A small, flat redox site gives a binder few places to grip. There is an exposed aromatic ring to cover, with basic residues on one side and acidic residues on the other, so a good partner must bury the ring while meeting opposite charges at its two edges. The target here is an NrdH-redoxin from Verrucomicrobiota, one of a family of small proteins that supply electrons to ribonucleotide reductase. The binder is a 66-residue helical minibinder. Every structure and every binding outcome described below is a computed estimate that only experiment could confirm.

Target sequence: MNNPILYVKQGCPWCIDALAYFKQKKVDLEVVDVRTDPARMKELQEISGQSMTPTLKHGDFLVKDFDLDEFELALSKNPQAAKELGLL

Starting binder sequence: SLEGALKKKALRQLLMPLIDKIWDGSKSKKEAMREILALTRMFKAIPASDDEGMKEMEAMILRMMQ

Backbone model:
């Protein structure tokens, strides 16, 4: 099992844009708000080395601290992840 | 452009800690927003070949003020 995970922070405008993007694209993912869950913040720090959001993890595909332009560039470099996310 | 993308990224990295301080209570929203607007104004003044990313950032910041 490896549902993609989107780590977000309440009040983060880049997270608001990311959530709208994934909703519009109908990507099925788990949304984790790291402001309200210290264990999941620690998880984010362990996988990314940072506390920055939004961050997307899907298996080995990790996009840290992104805006949508950066996310789409990362996606273009990993067609397999794009296919698995349903974004091809 | 690369120049515009780097400018946008640099500003985001400065703004996010200020937003975090609103949420953890170490800065009032009024104080943090004043600093956010000042930083945004400073970055807008930096010459660049395009300012589309800065217009996006300004719109985003105005929505946060609401």
């Amino acid at each position: 099992m490896n549902n993609p995970i989107l780590y977000v922070k309440q009040g983060c405008p880049w997270c608001i844009d990311a959530l709208a993007y994934f909703k519009q694209k109908k990507v099925d993912l788990e949304v984790v708000d790291v402001r309200t869950d210290p264990a999941r913040m620690k998880e984010l720090q362990e996988i990314s080395g940072q506390s920055m959001t939004p961050t997307l993890k899907h298996g080995d595909f990790l996009v840290k601290d992104f805006d949508l332009d950066e996310f789409e560039l990362a996606l273009s470099k990993n067609p397999q992840a794009a296919k698995e996310l349903g974004l091809l | 452009s690369l120049e515009g993308a780097l400018k946008k990224k640099a500003l985001r990295q400065l703004l996010m800690p200020l937003i975090d301080k609103i949420w953890d209570g170490s800065k009032s929203k009024k104080e943090a927003m004043r600093e956010i607007l000042a930083l945004t104004r400073m970055f807008k003044a930096i010459p660049a070949s395009d300012d589309e990313g800065m217009k996006e950032m300004e719109a985003m910041i105005l929505r946060m003020m609401q």

On the target, Pro13 and Trp14 form the hydrophobic centre, beside Cys12 and Met52. Lys9 and Arg35 make one edge basic, while Asp65, Asp67, Asp69 and Glu70 make the other acidic. In the starting model, the binder's helix 1 lies across all of this. Its Leu15, Met16 and Ile19 cover Trp14, its Lys8, Lys9 and Arg12 face the acidic edge, and its Asp20 pairs with target Lys9 and Arg35. Binder Trp23 sits near Arg35, and methionines from helix 3 add contacts to Pro13 and Trp14.

The first design carries K8L/R12Q/I19L, all on helix 1, and is predicted to weaken binding greatly. Before the change, binder Lys8 pairs with target Asp67 and Asp69, Arg12 pairs with Asp65, Asp67 and Glu70 while lying against Trp14, and Ile19 covers Pro13 and Trp14. The model finds no reliable placement for the variant, so its new contacts cannot be read. A likely factor is the loss of positive charge opposite an acidic patch, though the three substitutions are not separated. The start remains the running best.

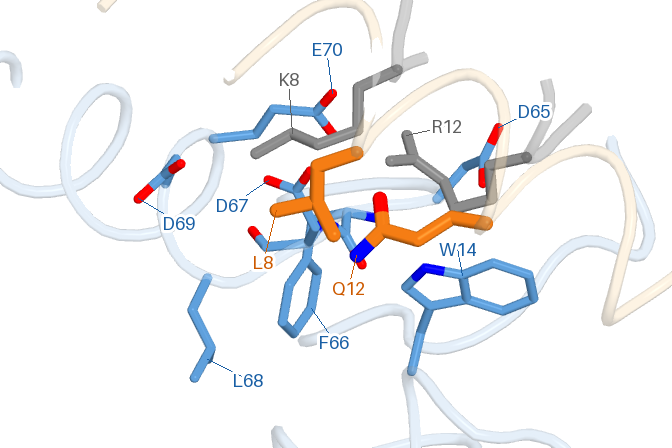
K8L/R12Q, laid onto the earlier design's pose, with the old side chains in gray, the new ones in orange and target residues including Trp14, Asp65, Asp67 and Glu70 in blue. Each close-up shows one of several predicted models, with close polar atoms joined by dashes; the text follows the consensus of the predictions, so the two can differ.

The next design makes one substitution, M16Q, in the middle of helix 1, and it outperforms the start in silico. Met16 lies against target Cys12, Trp14 and Met52. Gln16 gives up Cys12 but keeps the other two, and it adds hydrogen bonds to Asp65 and to the backbone of Thr53. Binder Gln13 also comes to rest on Met52. The gain probably reflects a polar side chain meeting polar partners at the rim of the hydrophobic patch. M16Q is carried forward.

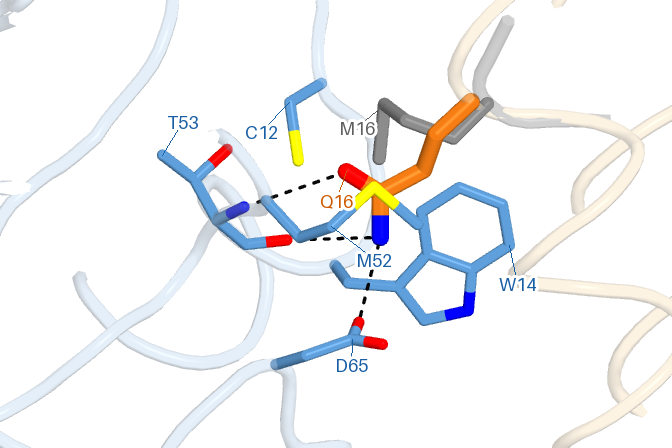
M16Q beside target Cys12, Trp14, Met52, Thr53 and Asp65.

R12W follows, alone, and computed binding goes down sharply. Arg12 had combined contact with the target's Trp14 and Phe66, a hydrogen bond to the backbone of Asp65, and salt bridges to Asp65, Asp67 and Glu70. With Trp12 the predicted complex is no longer well defined. Tryptophan could offer a broad surface to Trp14, but it has no charge for the three acids, which is the probable cost. The design with M16Q stays in place.

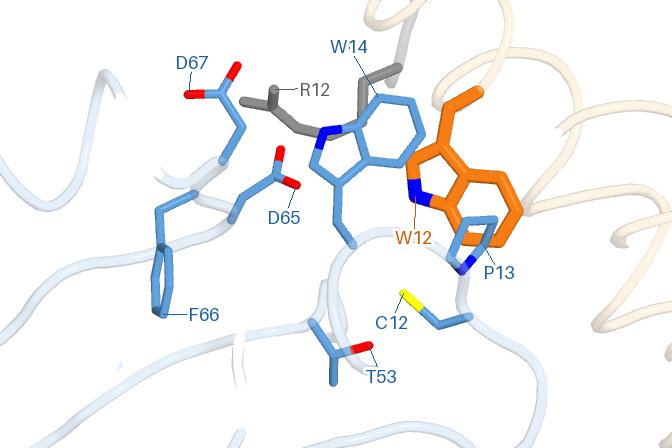
R12W near target Trp14, Asp65, Phe66 and Asp67.

K8Q/R12V is tested next, and predicted binding is greatly reduced. Lys8 and Arg12 both serve the acidic edge of the target, and the substitutions leave a neutral polar side chain at 8 and a small hydrophobic one at 12. The model again gives no trustworthy pose. Lost charge is a reasonable inference, but the pair cannot be divided between its members. The running best is unchanged.

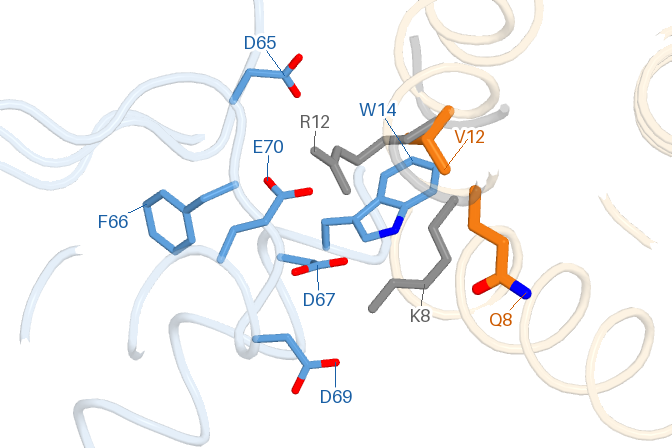
K8Q/R12V, laid onto the earlier design's pose, near target Trp14, Asp65, Asp67, Asp69 and Glu70.

K8F/R12F/L15A puts two aromatic rings at the acidic edge and trims a leucine that covers target Trp14. It is predicted to be strongly harmful. The interface is not confidently placed, so whether either ring finds Trp14 or Phe66 is unknown. Uncharged rings are poor replacements for cations beside Asp and Glu, which may explain part of the loss; L15A may contribute too. Nothing is carried forward.

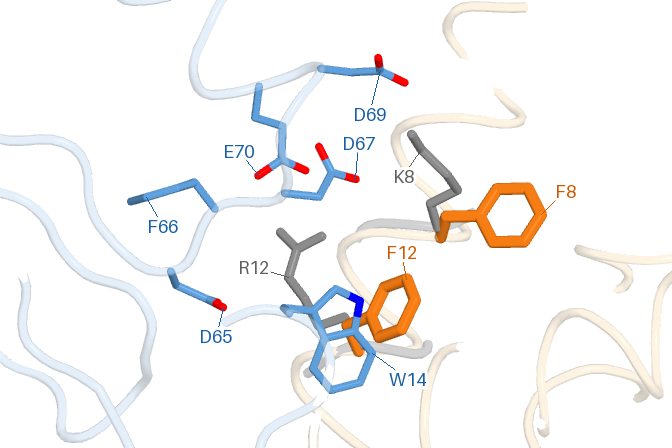
K8F/R12F, laid onto the earlier design's pose, near target Trp14, Asp65, Phe66, Asp67 and Glu70.

R12M/Q16N keeps a long side chain at 12 and shortens the amide at 16. It underperforms the running best in silico by a wide margin. Methionine could still lie on target Trp14 but cannot pair with Asp65, Asp67 or Glu70, and this is the likelier source of the loss. Asn16 may also fall short of the hydrogen bonds Gln16 makes to Asp65 and the Thr53 backbone, but without a dependable pose that stays open. The running best holds.

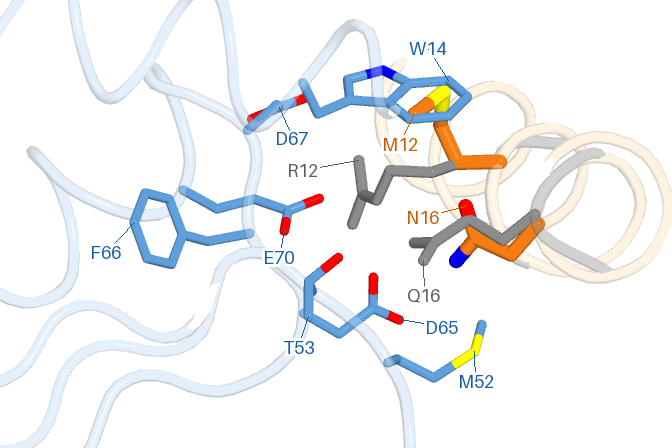
R12M/Q16N, laid onto the earlier design's pose, near target Trp14, Met52, Thr53, Asp65 and Asp67.

W23Y/K44R comes next, one substitution near the end of helix 1 and one on helix 2, and together they are predicted to strengthen binding. Tyr23 keeps all of Trp23's neighbours on the target, Gln10, Gly11 and Arg35. Position 44 has no steady target contact before or after. The listed contacts therefore do not explain the gain, and neither substitution can claim it alone. Both are carried forward.

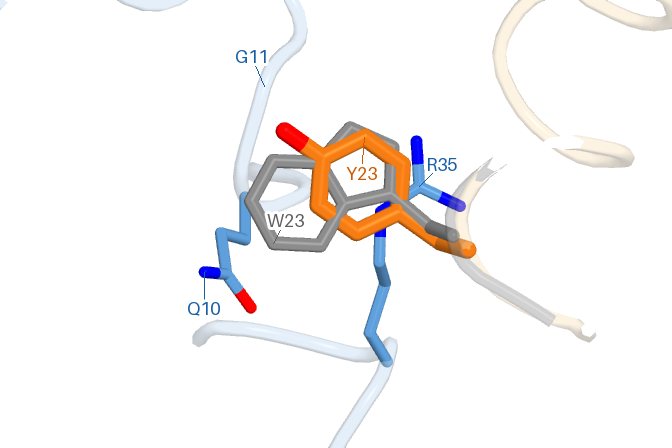
W23Y against target Gln10, Gly11 and Arg35.

L6K/D24E/L37N is built on that design, and computed binding goes up again. Positions 6 and 37 touch nothing steadily on the target, before or after. Asp24 had no steady contact either, whereas Glu24, one carbon longer, forms a salt bridge with target Arg35. Elsewhere, binder Lys9 gains a hydrogen bond to the backbone of Asp65 and lies on Glu70, and Tyr23 gains a hydrogen bond to Gln10. Lys8 loses its salt bridges to Asp67 and Asp69, and Arg12 loses Phe66. The new pairing with Arg35 plausibly helps, but the three substitutions came together. All three are kept.

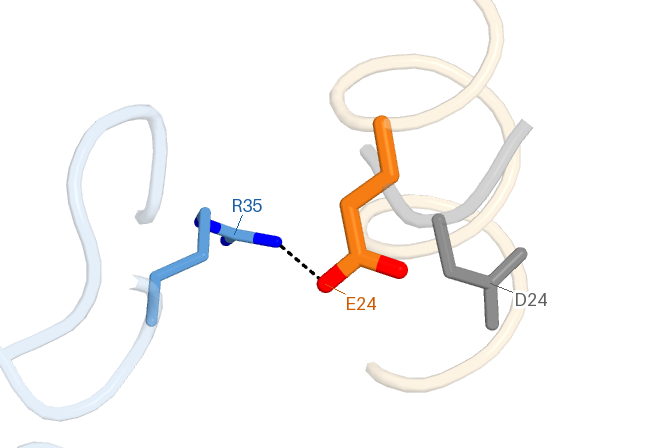
D24E beside target Arg35.

Y23K, a single substitution, is predicted to weaken binding severely. Tyr23 packs on the target's Gln10, Gly11 and Arg35 and hydrogen-bonds to Gln10. With lysine the pose becomes uncertain. The change removes the aromatic ring and brings a positive charge towards Arg35, either of which could be costly. Tyr23 stays.

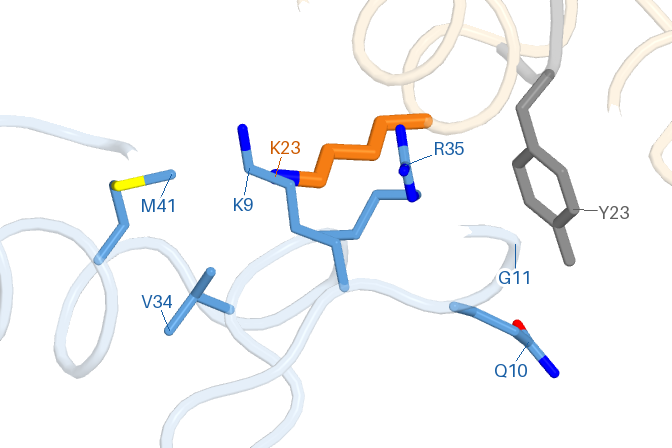
Y23K, laid onto the earlier design's pose, near target Lys9, Gln10, Gly11 and Arg35.

D20Q/T40D alters helix 1 and helix 2 together, and predicted binding is much reduced. Here the contacts can be read. Asp20 had salt bridges to target Lys9 and Arg35; Gln20 only rests on Lys9 and hydrogen-bonds to the backbone of Gln10. Asp40 touches Pro13 as Thr40 did. The missing negative charge at 20 is the clearest difference, although a share of the loss could come from 40. The running best stands.

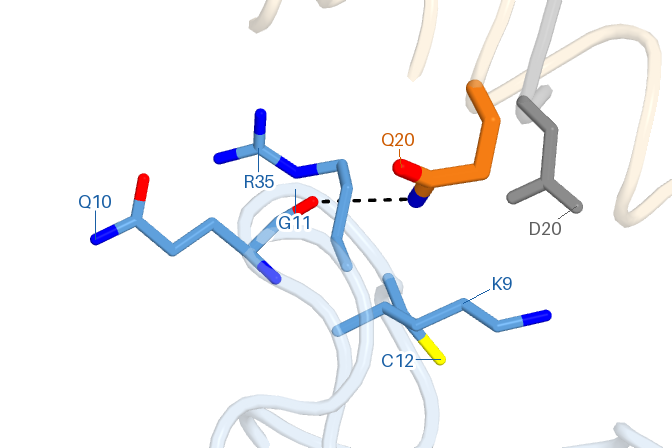
D20Q near target Lys9, Gln10, Gly11 and Arg35.

With Y23E/T40Y, position 23 becomes acidic and position 40 aromatic, and the pair is predicted to be very harmful. On charge alone, glutamate might seem suited to target Arg35. The model cannot place this variant confidently, so no such pairing is seen. Loss of the ring at 23 is a consistent explanation, since lysine there also fails, but the bulkier Tyr40 may share the blame. Neither is kept.

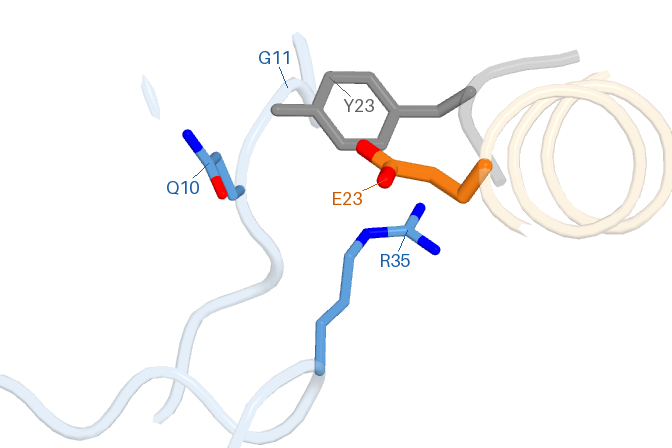
Y23E near target Gln10, Gly11 and Arg35.

Q16Y/I36N leaves predicted binding essentially unchanged. Gln16 packs on target Met52 and hydrogen-bonds to Asp65; Tyr16 keeps both and adds contact with Trp14. On helix 2, Ile36 had covered Pro13, and Asn36 scarcely reaches it. Thr40 gains Trp14, while Tyr23 loses its hydrogen bond to Gln10. Gains and losses may simply offset each other. Without an improvement, the running best is retained.

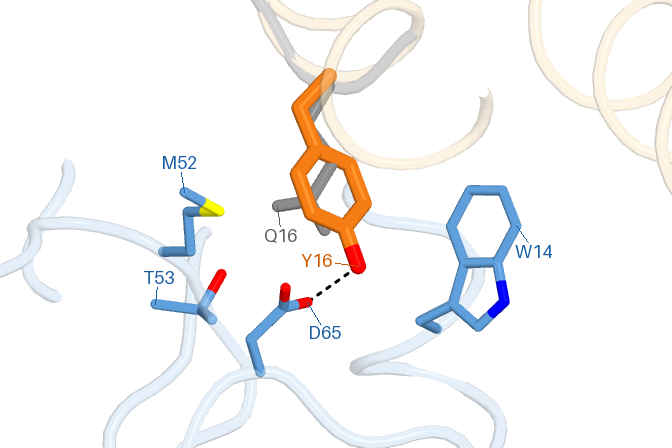
Q16Y near target Trp14, Met52, Thr53 and Asp65.

E24Q/M33V/R44L is predicted to weaken binding greatly. Glu24 nearly loses touch with target Arg35 once it becomes neutral glutamine, Val33 no longer reaches Gly11 as Met33 did, and Leu44 cannot keep Arg44's salt bridge to Asp17. Binder Lys9 gains a salt bridge with Asp65 and Thr40 gains Trp14, yet these do not compensate. Two lost charge pairs are a sensible reading, with the individual shares unknown. The design is set aside.

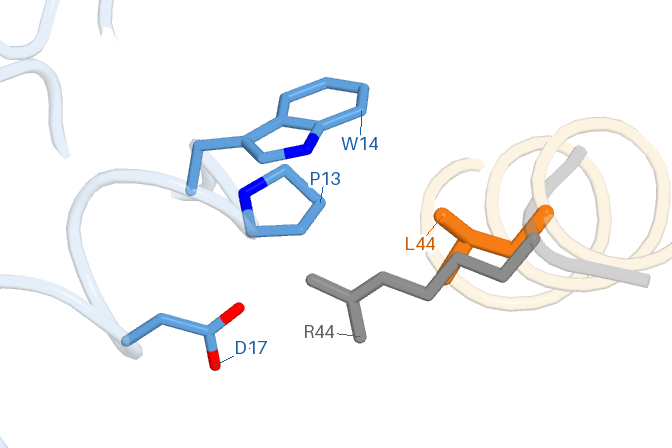
R44L near target Pro13, Trp14 and Asp17.

Q16F/E24A underperforms the running best in silico, by a clear but not extreme margin. Phe16 packs on the target's Trp14 and Met52 but loses the hydrogen bond to Asp65, and Ala24 has nothing to offer Arg35. Binder Ile19 also leaves Trp14, while Lys9 pairs with Asp65 and Thr40 reaches Trp14. The lost polar contacts probably outweigh the added hydrophobic one, though the two substitutions are not separated. The running best remains.

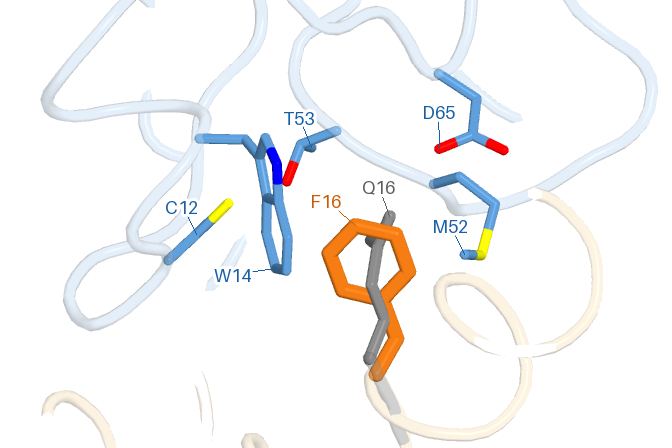
Q16F near target Cys12, Trp14, Met52, Thr53 and Asp65.

Q13R/I36K/F43M is predicted to be strongly harmful. Arg13 gains a salt bridge with target Asp65 but leaves Met52. Lys36 touches Gly11 and Pro13, and Met43 stays on Trp14 as Phe43 had. Among the other changes, Ile19 loses Trp14, Tyr23 loses its hydrogen bond to Gln10, and Lys9 loses the one to the Asp65 backbone. These contacts do not fully account for so large a drop. None of the three is carried forward.

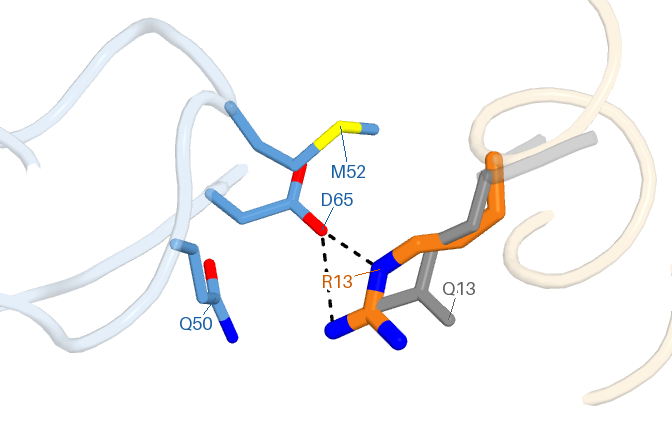
Q13R near target Gln50, Met52 and Asp65.

M33Q/I36E/R44N changes three helix 2 positions, and computed binding falls steeply. Met33 had packed on the target's Gly11, Ile36 on Pro13, and Arg44 had paired with Asp17. No firm pose emerges for the variant. Polar or charged side chains in place of hydrophobic ones, together with the lost cation, may be to blame, but the parts cannot be separated. The running best is kept.

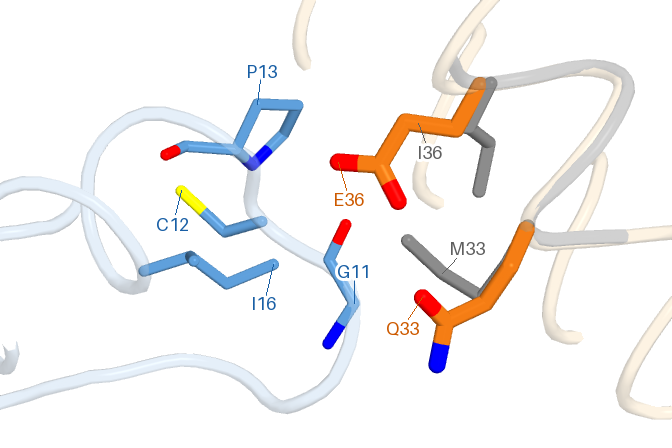
M33Q/I36E, laid onto the earlier design's pose, near target Gly11, Cys12, Pro13 and Ile16.

The overall best is therefore the design that carries L6K/M16Q/W23Y/D24E/L37N/K44R, and it is predicted to bind far more strongly than the start.

Final binder sequence: SLEGAKKKKALRQLLQPLIDKIYEGSKSKKEAMREINALTRMFRAIPASDDEGMKEMEAMILRMMQ

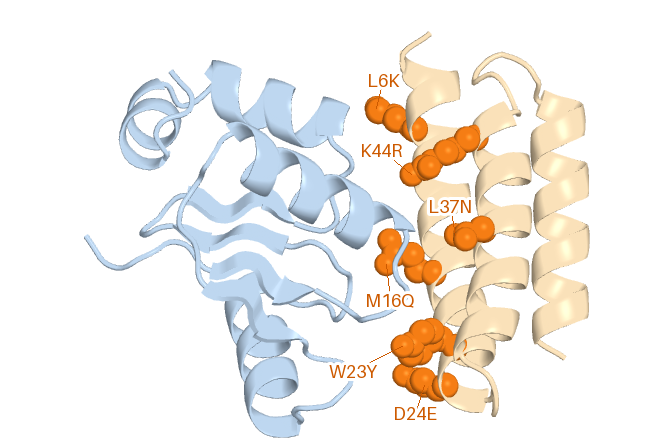
The whole final complex, with the target in pale blue, the binder in pale orange and the side chains that differ from the start as orange spheres.

What the predictions favor is a helix 1 that matches the target's charges on both sides of Trp14. Arginine at 12 is the best supported choice: Trp alone, and Gln, Val, Phe and Met in combinations, all bring large predicted losses, and none can pair with Asp65, Asp67 and Glu70. The salt bridges of Lys8 seem less essential, since they disappear in a design that improves.

Position 16 favors a side chain that can both lie on Met52 and hydrogen-bond to Asp65. Glutamine beats methionine directly; tyrosine holds level and phenylalanine does worse, each alongside another substitution. Position 23 favors an aromatic side chain against Gln10, Gly11 and Arg35. Lysine alone is very costly there, and glutamate fails in a pair. Acids at 20 and 24 suit Lys9 and Arg35, with glutamate the better placed at 24, though every test of these two positions included other changes.

Leu15 and Ile19 cover Trp14, and on helix 2 Met33, Ile36 and Phe43 extend the hydrophobic cover over Gly11, Pro13 and Trp14, while Arg44 reaches Asp17. Evidence here is weaker, because every substitution was grouped, and I36N was tolerated beside Q16Y. The predictions advise against removing the cation at 12 or the ring at 23, and urge caution about neutralizing the acids facing Lys9 and Arg35 or adding charge on helix 2 where it meets Pro13. They also warn that one new salt bridge, such as that of Arg13 with Asp65, need not make a better binder.